# Mutating an antibody Fv against a bacterial phage tail collar domain-containing protein

The target, a bacterial phage tail collar domain-containing protein: MEAYIGTIQLFAGNYAPKDWAFCDGKLLNIRGNEAIFSIIGTQYGGDGHTTFALPNLPNVGDTRYIFCMVGIYPPRE

The starting heavy (HC) and light (LC) variable domains, each numbered sequentially: VH: QVQLQQSGADLVRPGASVKLSCTASGFSIIIYYMHWVKQRPEQGLEWIGRILAGDGDTKYAPKFQDKATLTADTSSNTAYLQLSSLTSEDTAVYYCGRLEIQQSWGQGTTLTVSS VL: DIVMTQSQKLMSTSVGDRVSITCKASQIVRFDLAWYQQKPGQSPKPLIYLASFRNTGVPDRFTGSGSGTDFTLTINNVQSDDLADYFCLQTYGAPVTFGAGTKLELK

Here is the predicted structure of the unmutated complex.
């Protein structure tokens, strides 16, 4: 079952699964990531013209938050 | 390259039903909405509804709630618009499209409802 | 329903001019605003998505700006091929709604 783009989960592994990224506040180009940008905008950073940022979430012990980069485009309603 | 290929023009009688098709290539209707839109001559576009084939989520404009039925076949990446109880008011060009991010539109299907 | 208003129905221009076409939403739609071009007998041709990003193949003389409720499509150095109808649409809320259009014609 595919997740919605933008889903956040805790993950116990030391590398992010395919199609997921750690929530480390990294800047992303809007081009190539338009679906993610349309969901989260610049609320976590970026200039909104070229870049935006993923959430920057602290680790929970040895676990880290992961963000779904590829998945179902979430319905707004 | 994204393409939306729609079924050919159709001429039907009042009272009948018709099922129009839209096959997508270059993106998946499992993860992106397919929208359907009606355009009558000298009029703008009217949104009929949308379907997300991955979870079967559908939404219809109130005007089309009792007129249109949206379905999809994920194995062929094809969306369908069924129109029922046809009248002359249903004569129009019907477009399918992905609209939320980069737009992609089908070539349109002309439906003529005539005695 | 979110009403999309294009206050100019017809704009007359000359080749080489700069024109600005406006679109106003009755409610905030963020940046979920697109522009398309349509000529008689043709399907809609996408121009701008997410308020300000050009679709692939769209010349850079087309620019989109605005957010929230007030949006503008600007065409710099108008060419004869740009004479067409221009429409905005919003995908922020269902139903998806469209502006009534702005026709661009030669003086």
């Amino acid at each position: 079952m595919e997740a919605y783009i933008g889903t956040i989960q805790l993950f116990a592994g030391n590398y992010a699964p395919k199609d997921w990224a750690f929530c480390d506040g990294k800047l992303l180009n809007i081009r190539g990531n338009e679906a993610i940008f349309s969901i989260i905008g610049t609320q976590y950073g970026g200039d909104g013209h070229t870049t935006f940022a993923l959430p920057n979430l602290p680790n929970v012990g040895d676990t880290r938050y992961i963000f779904c980069m590829v998945g179902i485009y979430p319905p707004r309603e | 390259q994204v393409q939306l290929q729609q079924s050919g023009a159709d001429l039907v009688r009042p009272g009948a039903s018709v099922k129009l098709s839209c096959t997508a290539s270059g993106f998946s209707i499992i993860i992106y909405y397919m929208h359907w839109v009606k355009q009558r001559p000298e009029q703008g576009l009217e949104w009929i509804g949308r379907i997300l084939a991955g979870d079967g989520d559908t939404k219809y404009a109130p005007k089309f709630q009792d007129k249109a039925t949206l379905t999809a076949d994920t194995s062929s990446n094809t969306a369908y618009l069924q129109l029922s109880s046809l009248t002359s008011e249903d004569t129009a060009v019907y477009y399918c499209g992905r609209l939320e991010i980069q737009q992609s539109w089908g070539q349109g299907t002309t439906l003529t409802v005539s005695s | 329903d979110i009403v999309m208003t294009q206050s100019q129905k017809l704009m007359s221009t000359s080749v080489g001019d700069r024109v600005s076409i406006t679109c106003k939403a009755s409610q905030i739609v963020r940046f979920d605003l697109a522009w398309y071009q349509q000529k008689p007998g043709q399907s809609p041709k996408p121009l701008i998505y997410l308020a300000s990003f050009r679709n692939t193949g769209v010349p850079d003389r087309f620019t989109g700006s605005g957010s929230g409720t007030d949006f503008t499509l600007t065409i710099n150095n108008v060419q004869s091929d740009d004479l067409a109808d221009y429409f905005c649409l919003q995908t922020y809320g269902a139903p998806v709604t469209f502006g009534a259009g702005t026709k661009l014609e030669l003086k």

All structures here were computed rather than measured, so read every effect on binding as a prediction.

## LC G93R

LC G93, in CDR-L3, made no persistent contact with the target. With arginine there, predicted affinity stayed level, and the starting design remained the parent. The arginine only grazed target E77. LC D32 gained a salt bridge to target R76 while LC Y92 lost its backbone hydrogen bond to that residue, so the changes may have cancelled.

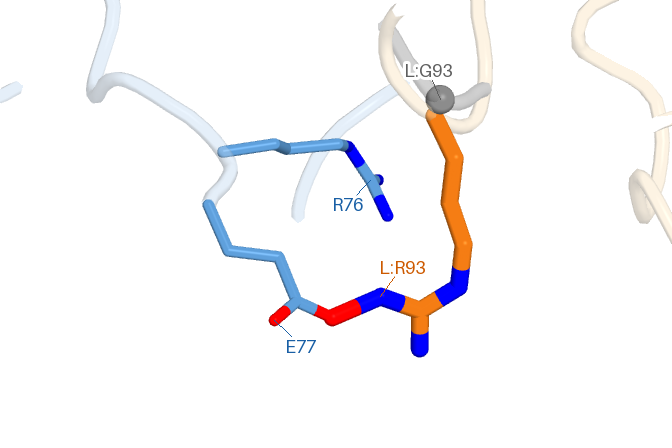
LC G93R with target R76 and E77; close-ups show old side chains in gray, new ones in orange and target residues in blue. Here and below, any dashes link polar atoms that lie close in one sampled model; only those that persist from model to model count as bonds in the text.

## HC D57Y and LC F31I

HC D57 brushed target P75, while LC F31 lay against target F37, S38 and G41. In a word, the prediction for this pair was neutral, and the parent stayed. The tyrosine found no partner and the isoleucine kept only F37. LC L50 and LC F53 picked up target S38 and F37, respectively, perhaps compensating for the missing ring.

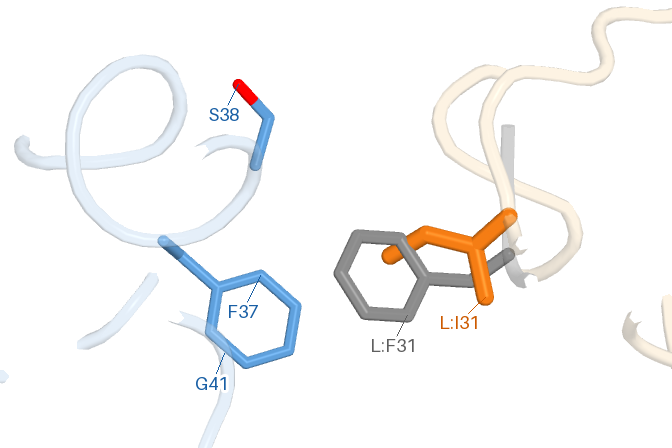
LC F31I with target F37, S38 and G41.

## HC L52F with LC R30K, F31A and Y92S

HC L52 rested on target I72, LC R30 hydrogen-bonded to the target S38 backbone, and LC F31 covered the surface around S38. LC Y92 lay along target R76, with a backbone hydrogen bond to it. Relative to the parent, this candidate seemed to disfavor the modeled complex and was dropped. It gave no reliable pose. Removing both LC rings could have cost nonpolar contact, but I couldn't blame any one mutation.

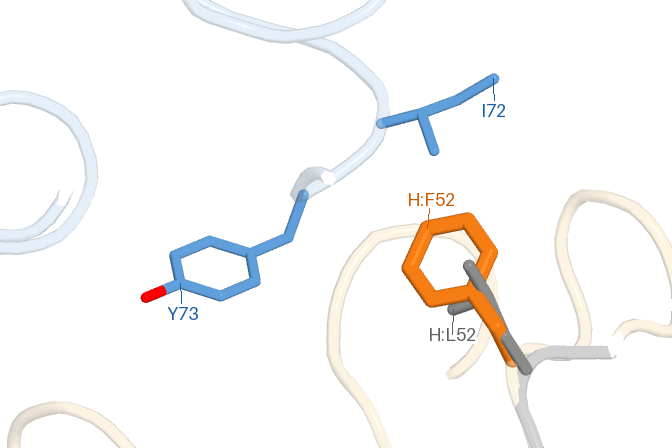
HC L52F with target I72 and Y73.

## HC I31L and I101W with LC Y92Q and A94K

HC I31 touched target G71 and I72 and made a main-chain hydrogen bond with target Y73. HC I101 sat against target E34 and A35, LC Y92 met target R76, and LC A94 was free. I'd call this set a predicted loser for binding, and it was discarded. The antibody could not be placed with confidence, so crowding by tryptophan against the target helix is only a guess.

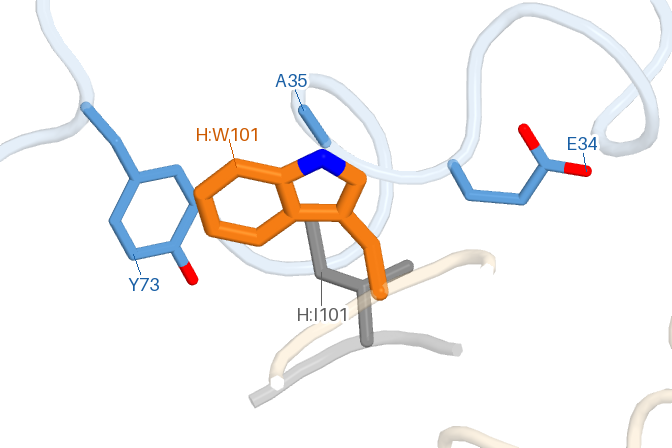
HC I101W with target E34, A35 and Y73.

## HC D57M and I101N with LC F53D and Y92N

HC D57 lay at the edge of target P75, while HC I101, LC F53 and LC Y92 leaned on target E34/A35, I30 and R76, respectively. Predicted affinity fell, leaving the parent in place. The binding mode was again uncertain. Swapping those larger, greasier side chains for short polar ones plausibly gave up hydrophobic burial.

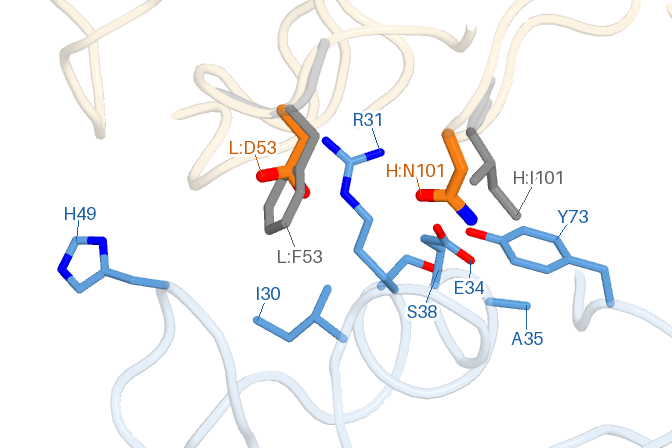
HC I101N and LC F53D, laid onto the parent's pose, with target I30, R31, E34, A35, S38, H49 and Y73.

## HC I31R

HC I31, in CDR-H1, sat beside target G71 and I72, its backbone bonded to that of target Y73. The computed verdict on arginine was better, by a large margin, and this candidate became the parent. Arginine kept those contacts and added a salt bridge to target E2. Its aliphatic stem apparently did the isoleucine's job while its charged tip reached the acid. HC Y32 also gained contact with Y73, though HC K59 lost its salt bridge to target E77.

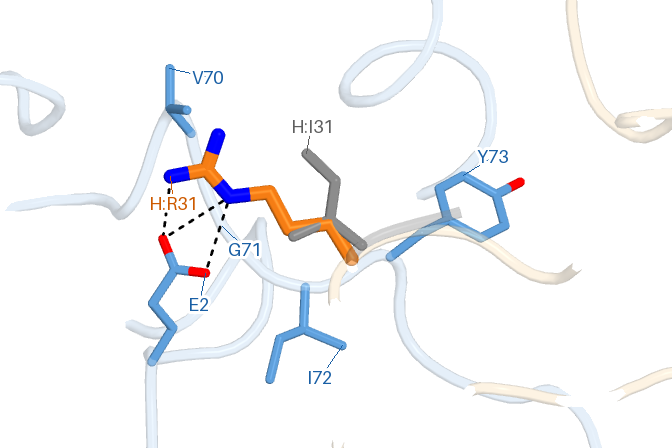
HC I31R with target E2, V70, G71, I72 and Y73.

## HC R31K, Y33F and Q102G with LC F31Y

HC R31 spanned target E2 and G71 to Y73, and HC Y33 touched target P75 and hydrogen-bonded to the target R76 backbone. HC Q102 skimmed target E34, and LC F31 covered target F37, S38 and G41. This combination seemed to strongly disfavor the modeled complex and was rejected.

Lysine kept the salt bridge but lost I72. HC F33 gained Y73 but lacked the hydrogen-bonding hydroxyl, the glycine touched nothing, and LC Y31 held only F37. Several small losses probably added up.

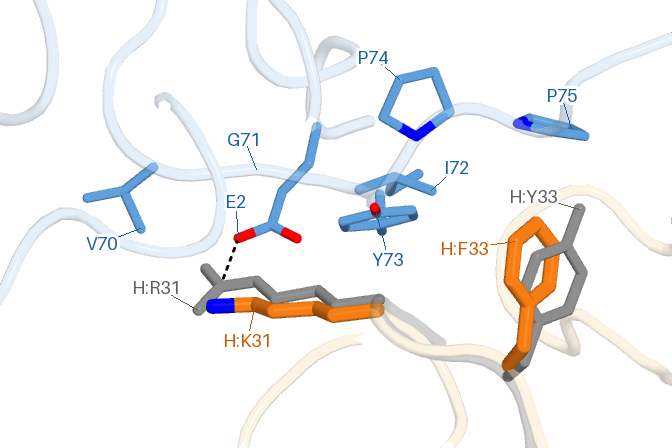
HC R31K and Y33F with target E2 and V70 through P75.

## HC R31K

Here lysine alone replaced the arginine that joined target E2, G71, I72 and Y73. I'd call it a loser for predicted binding, so arginine stayed. The salt bridge and main-chain bond survived, but contact with I72 went. Positive charge was evidently not the whole story, and arginine's longer reach and flat guanidinium probably suited this surface better.

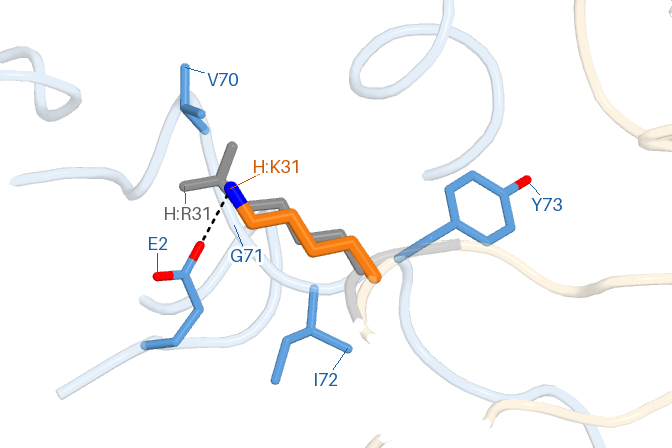
HC R31K with target E2, V70, G71, I72 and Y73.

## HC I101L and LC R30D

In this parent, HC I101 touched target E34, A35 and Y73. LC R30 bonded to the target S38 backbone but sat near the like charge of target R76. Predicted affinity dropped, and neither mutation was kept. Leucine preserved the isoleucine's contacts, whereas aspartate engaged nothing, and LC F53 and LC R54 lost hold of target R31. Those lost contacts may have outweighed any relief of repulsion.

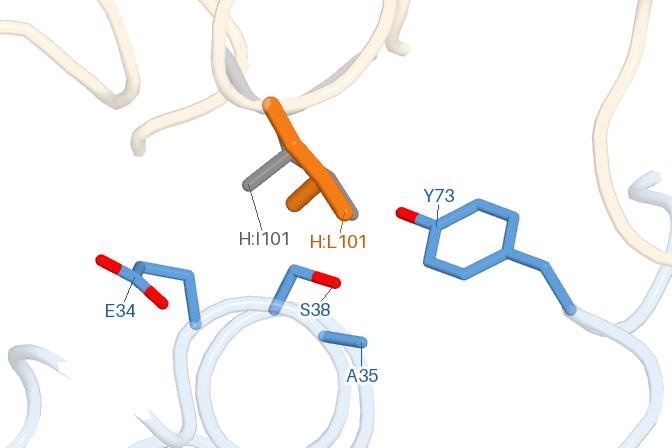
HC I101L with target E34, A35, S38 and Y73.

## HC L52I and K59E

In CDR-H2, HC L52 rested on target I72 and HC K59 now only grazed target E77. Neutral sums up the prediction, and the parent was retained. Isoleucine still met I72, and the glutamate made no contact, suggesting the lysine had been contributing little. Elsewhere, gains at target Y4 and A35 came with losses at I72, Y73 and R76.

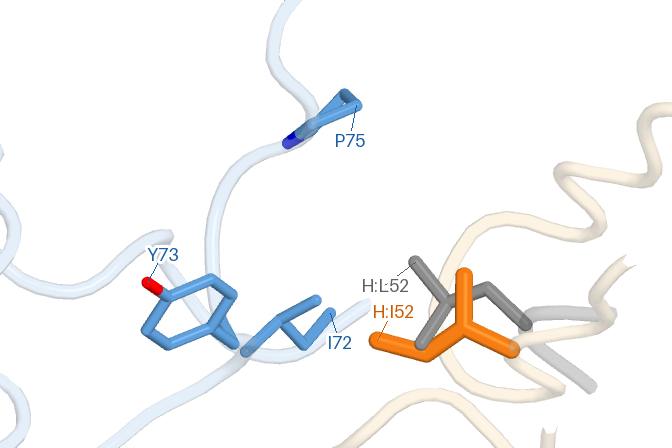
HC L52I with target I72, Y73 and P75.

## LC F31N and Y92L

LC F31 lay over target F37, S38 and G41, and LC Y92 ran along target R76. Replacing both seemed to disfavor complex formation in the model, so the rings stayed. Asparagine lost its patch, leucine scarcely reached R76, and LC R30 lost its hydrogen bond to S38. Broad aromatic faces probably suited these sites, although the two effects couldn't be separated.

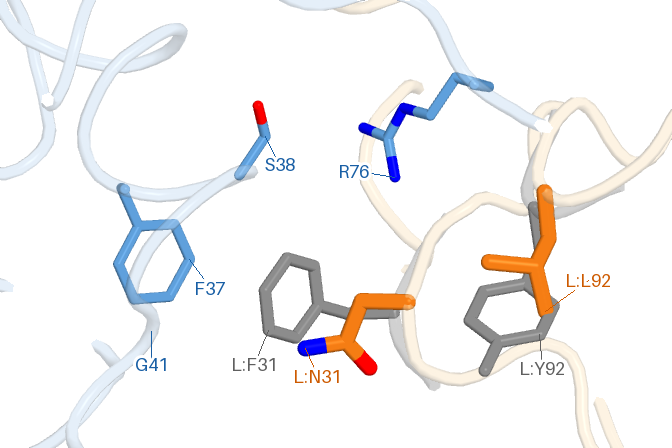
LC F31N and Y92L with target F37, S38, G41 and R76.

## HC Y33Q and D55I

HC Y33 contacted target P75 and the R76 backbone, while HC D55 merely brushed target Y4. I'd call this pair a predicted winner for binding, and it became the parent. Glutamine made only glancing contact with P75, but isoleucine settled against target Y4, I72 and P75. HC R50 shifted its hydrogen bond from the backbone of target R76 to that of E77. Replacing a charge with a hydrocarbon beside a nonpolar cluster seems the likeliest explanation, though neither mutation was tested alone.

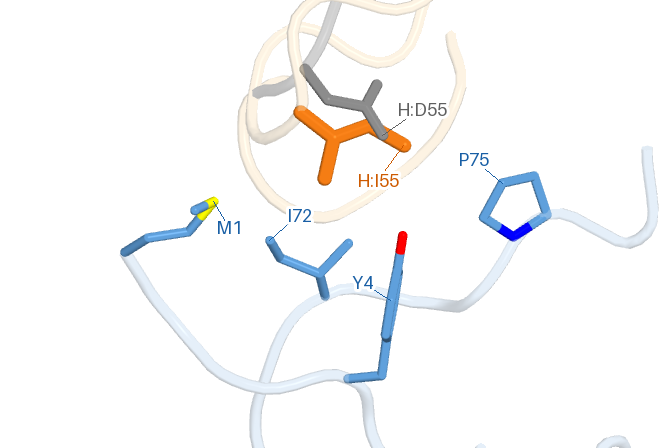
HC D55I with target M1, Y4, I72 and P75.

## HC R31K, T58I and I101V with LC R30K

HC R31 was paired with target E2, HC T58 was out of contact, HC I101 met target E34, A35 and Y73, and LC R30 bonded to target S38. Predicted affinity fell, and the candidate was set aside. Valine kept the isoleucine's contacts and HC I58 made none. HC K31 lost E2, LC K30 lost S38, and LC F31 slipped off target F37 and S38. Since HC R31K had already hurt on its own, it probably contributed here.

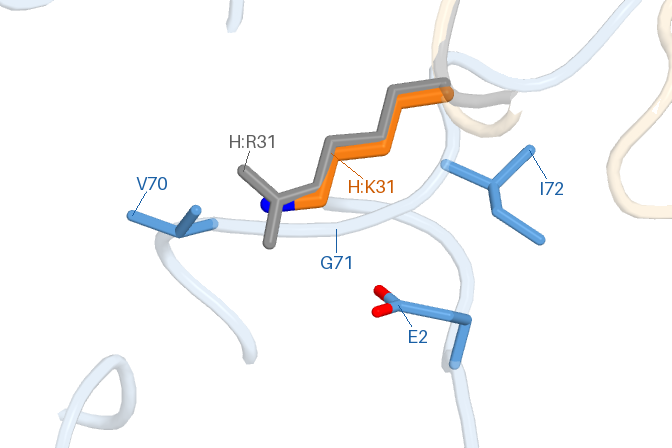
HC R31K with target E2, V70, G71 and I72.

## LC Y92W

LC Y92 lay against target R76, hydrogen-bonding through both backbone and side chain. My word for the computed effect of tryptophan would be neutral, and tyrosine stayed. The indole kept the packing and backbone bond but lost the side-chain bond, while LC A94 gained target E77. Either ring apparently served beside the arginine.

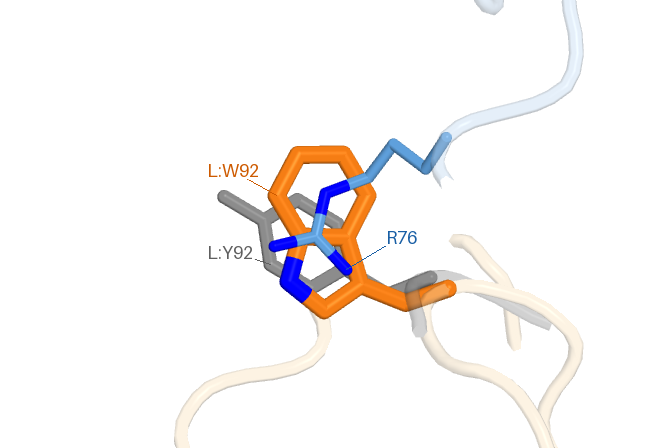
LC Y92W with target R76.

## HC R31N and Y32K with LC Y49F and F53L

HC R31 held target E2, and HC Y32 leaned on target Y73. Framework residue LC Y49 hydrogen-bonded to target R31 and E34, and LC F53 touched target I30 and R31. This set seemed to disfavor the modeled complex heavily and was rejected.

Asparagine reduced the salt bridge to a hydrogen bond, lysine left Y73, LC F49 lost the hydroxyl's bonds, and leucine only skimmed the target. HC I55 also lost target Y4 and P75. New bonds from HC Q33 to the target Y73 and P74 backbone apparently couldn't compensate.

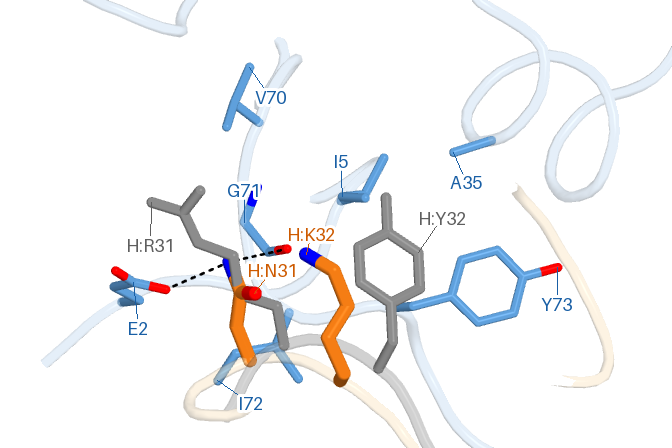
HC R31N and Y32K with target E2, I5, A35 and V70 through Y73.

## HC Q33M with LC D32H, G93S and A94S

HC Q33, LC D32 and LC A94 only brushed target P75, S38 and E77, respectively, and LC G93 had no partner. I'd call this candidate a winner for predicted binding, and it replaced the parent.

Methionine lay against target Y73 and P75. Histidine sat on S38 and bonded to its backbone, which LC R30 released. LC S93 hydrogen-bonded to E77, as did the backbone of LC S94. Making use of these underused positions probably outweighed the lost contacts of HC R31 with target I72 and HC I101 with Y73, but no single mutation could be credited.

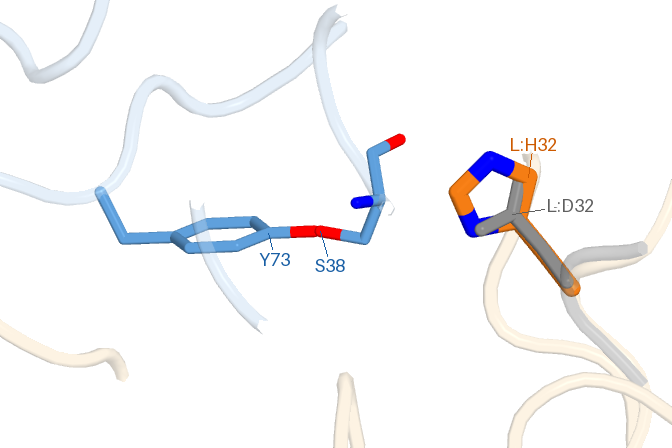
LC D32H with target S38 and Y73.

## The resulting design

The best design overall carried HC I31R, Y33M and D55I with LC D32H, G93S and A94S. It was predicted to bind far better than the start, with a confidently modeled interface.

Its sequence: VH: QVQLQQSGADLVRPGASVKLSCTASGFSIIRYMMHWVKQRPEQGLEWIGRILAGIGDTKYAPKFQDKATLTADTSSNTAYLQLSSLTSEDTAVYYCGRLEIQQSWGQGTTLTVSS VL: DIVMTQSQKLMSTSVGDRVSITCKASQIVRFHLAWYQQKPGQSPKPLIYLASFRNTGVPDRFTGSGSGTDFTLTINNVQSDDLADYFCLQTYSSPVTFGAGTKLELK

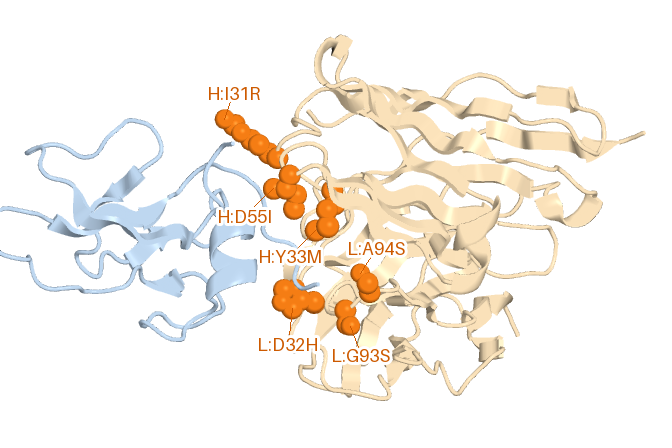
The final complex, with the target pale blue, the binder pale orange and side chains that differ from the start as orange spheres.

## What this target wants

The clearest predicted preference is for arginine at HC 31, paired with target E2 above a main-chain bond to target Y73. The models also favor nonpolar side chains at HC 33, 52 and 55 against target Y4, I72, Y73 and P75, and an aliphatic one at HC 101 against target E34 and A35.

They favor keeping rings at HC 32 for target Y73, LC 53 for target I30 and LC 92 for target R76. LC 31 suits phenylalanine over target F37, S38 and G41, though isoleucine was tolerated in one pairing. Hydrogen-bonding groups fit at LC 49 for target E34, LC 32 for S38 and LC 93 and 94 for E77. Most of these preferences rest on combined mutations and are less certain.

The predictions argue against lysine at HC 31, stripping several aromatic contacts at once, and putting short polar residues where nonpolar ones already meet the target.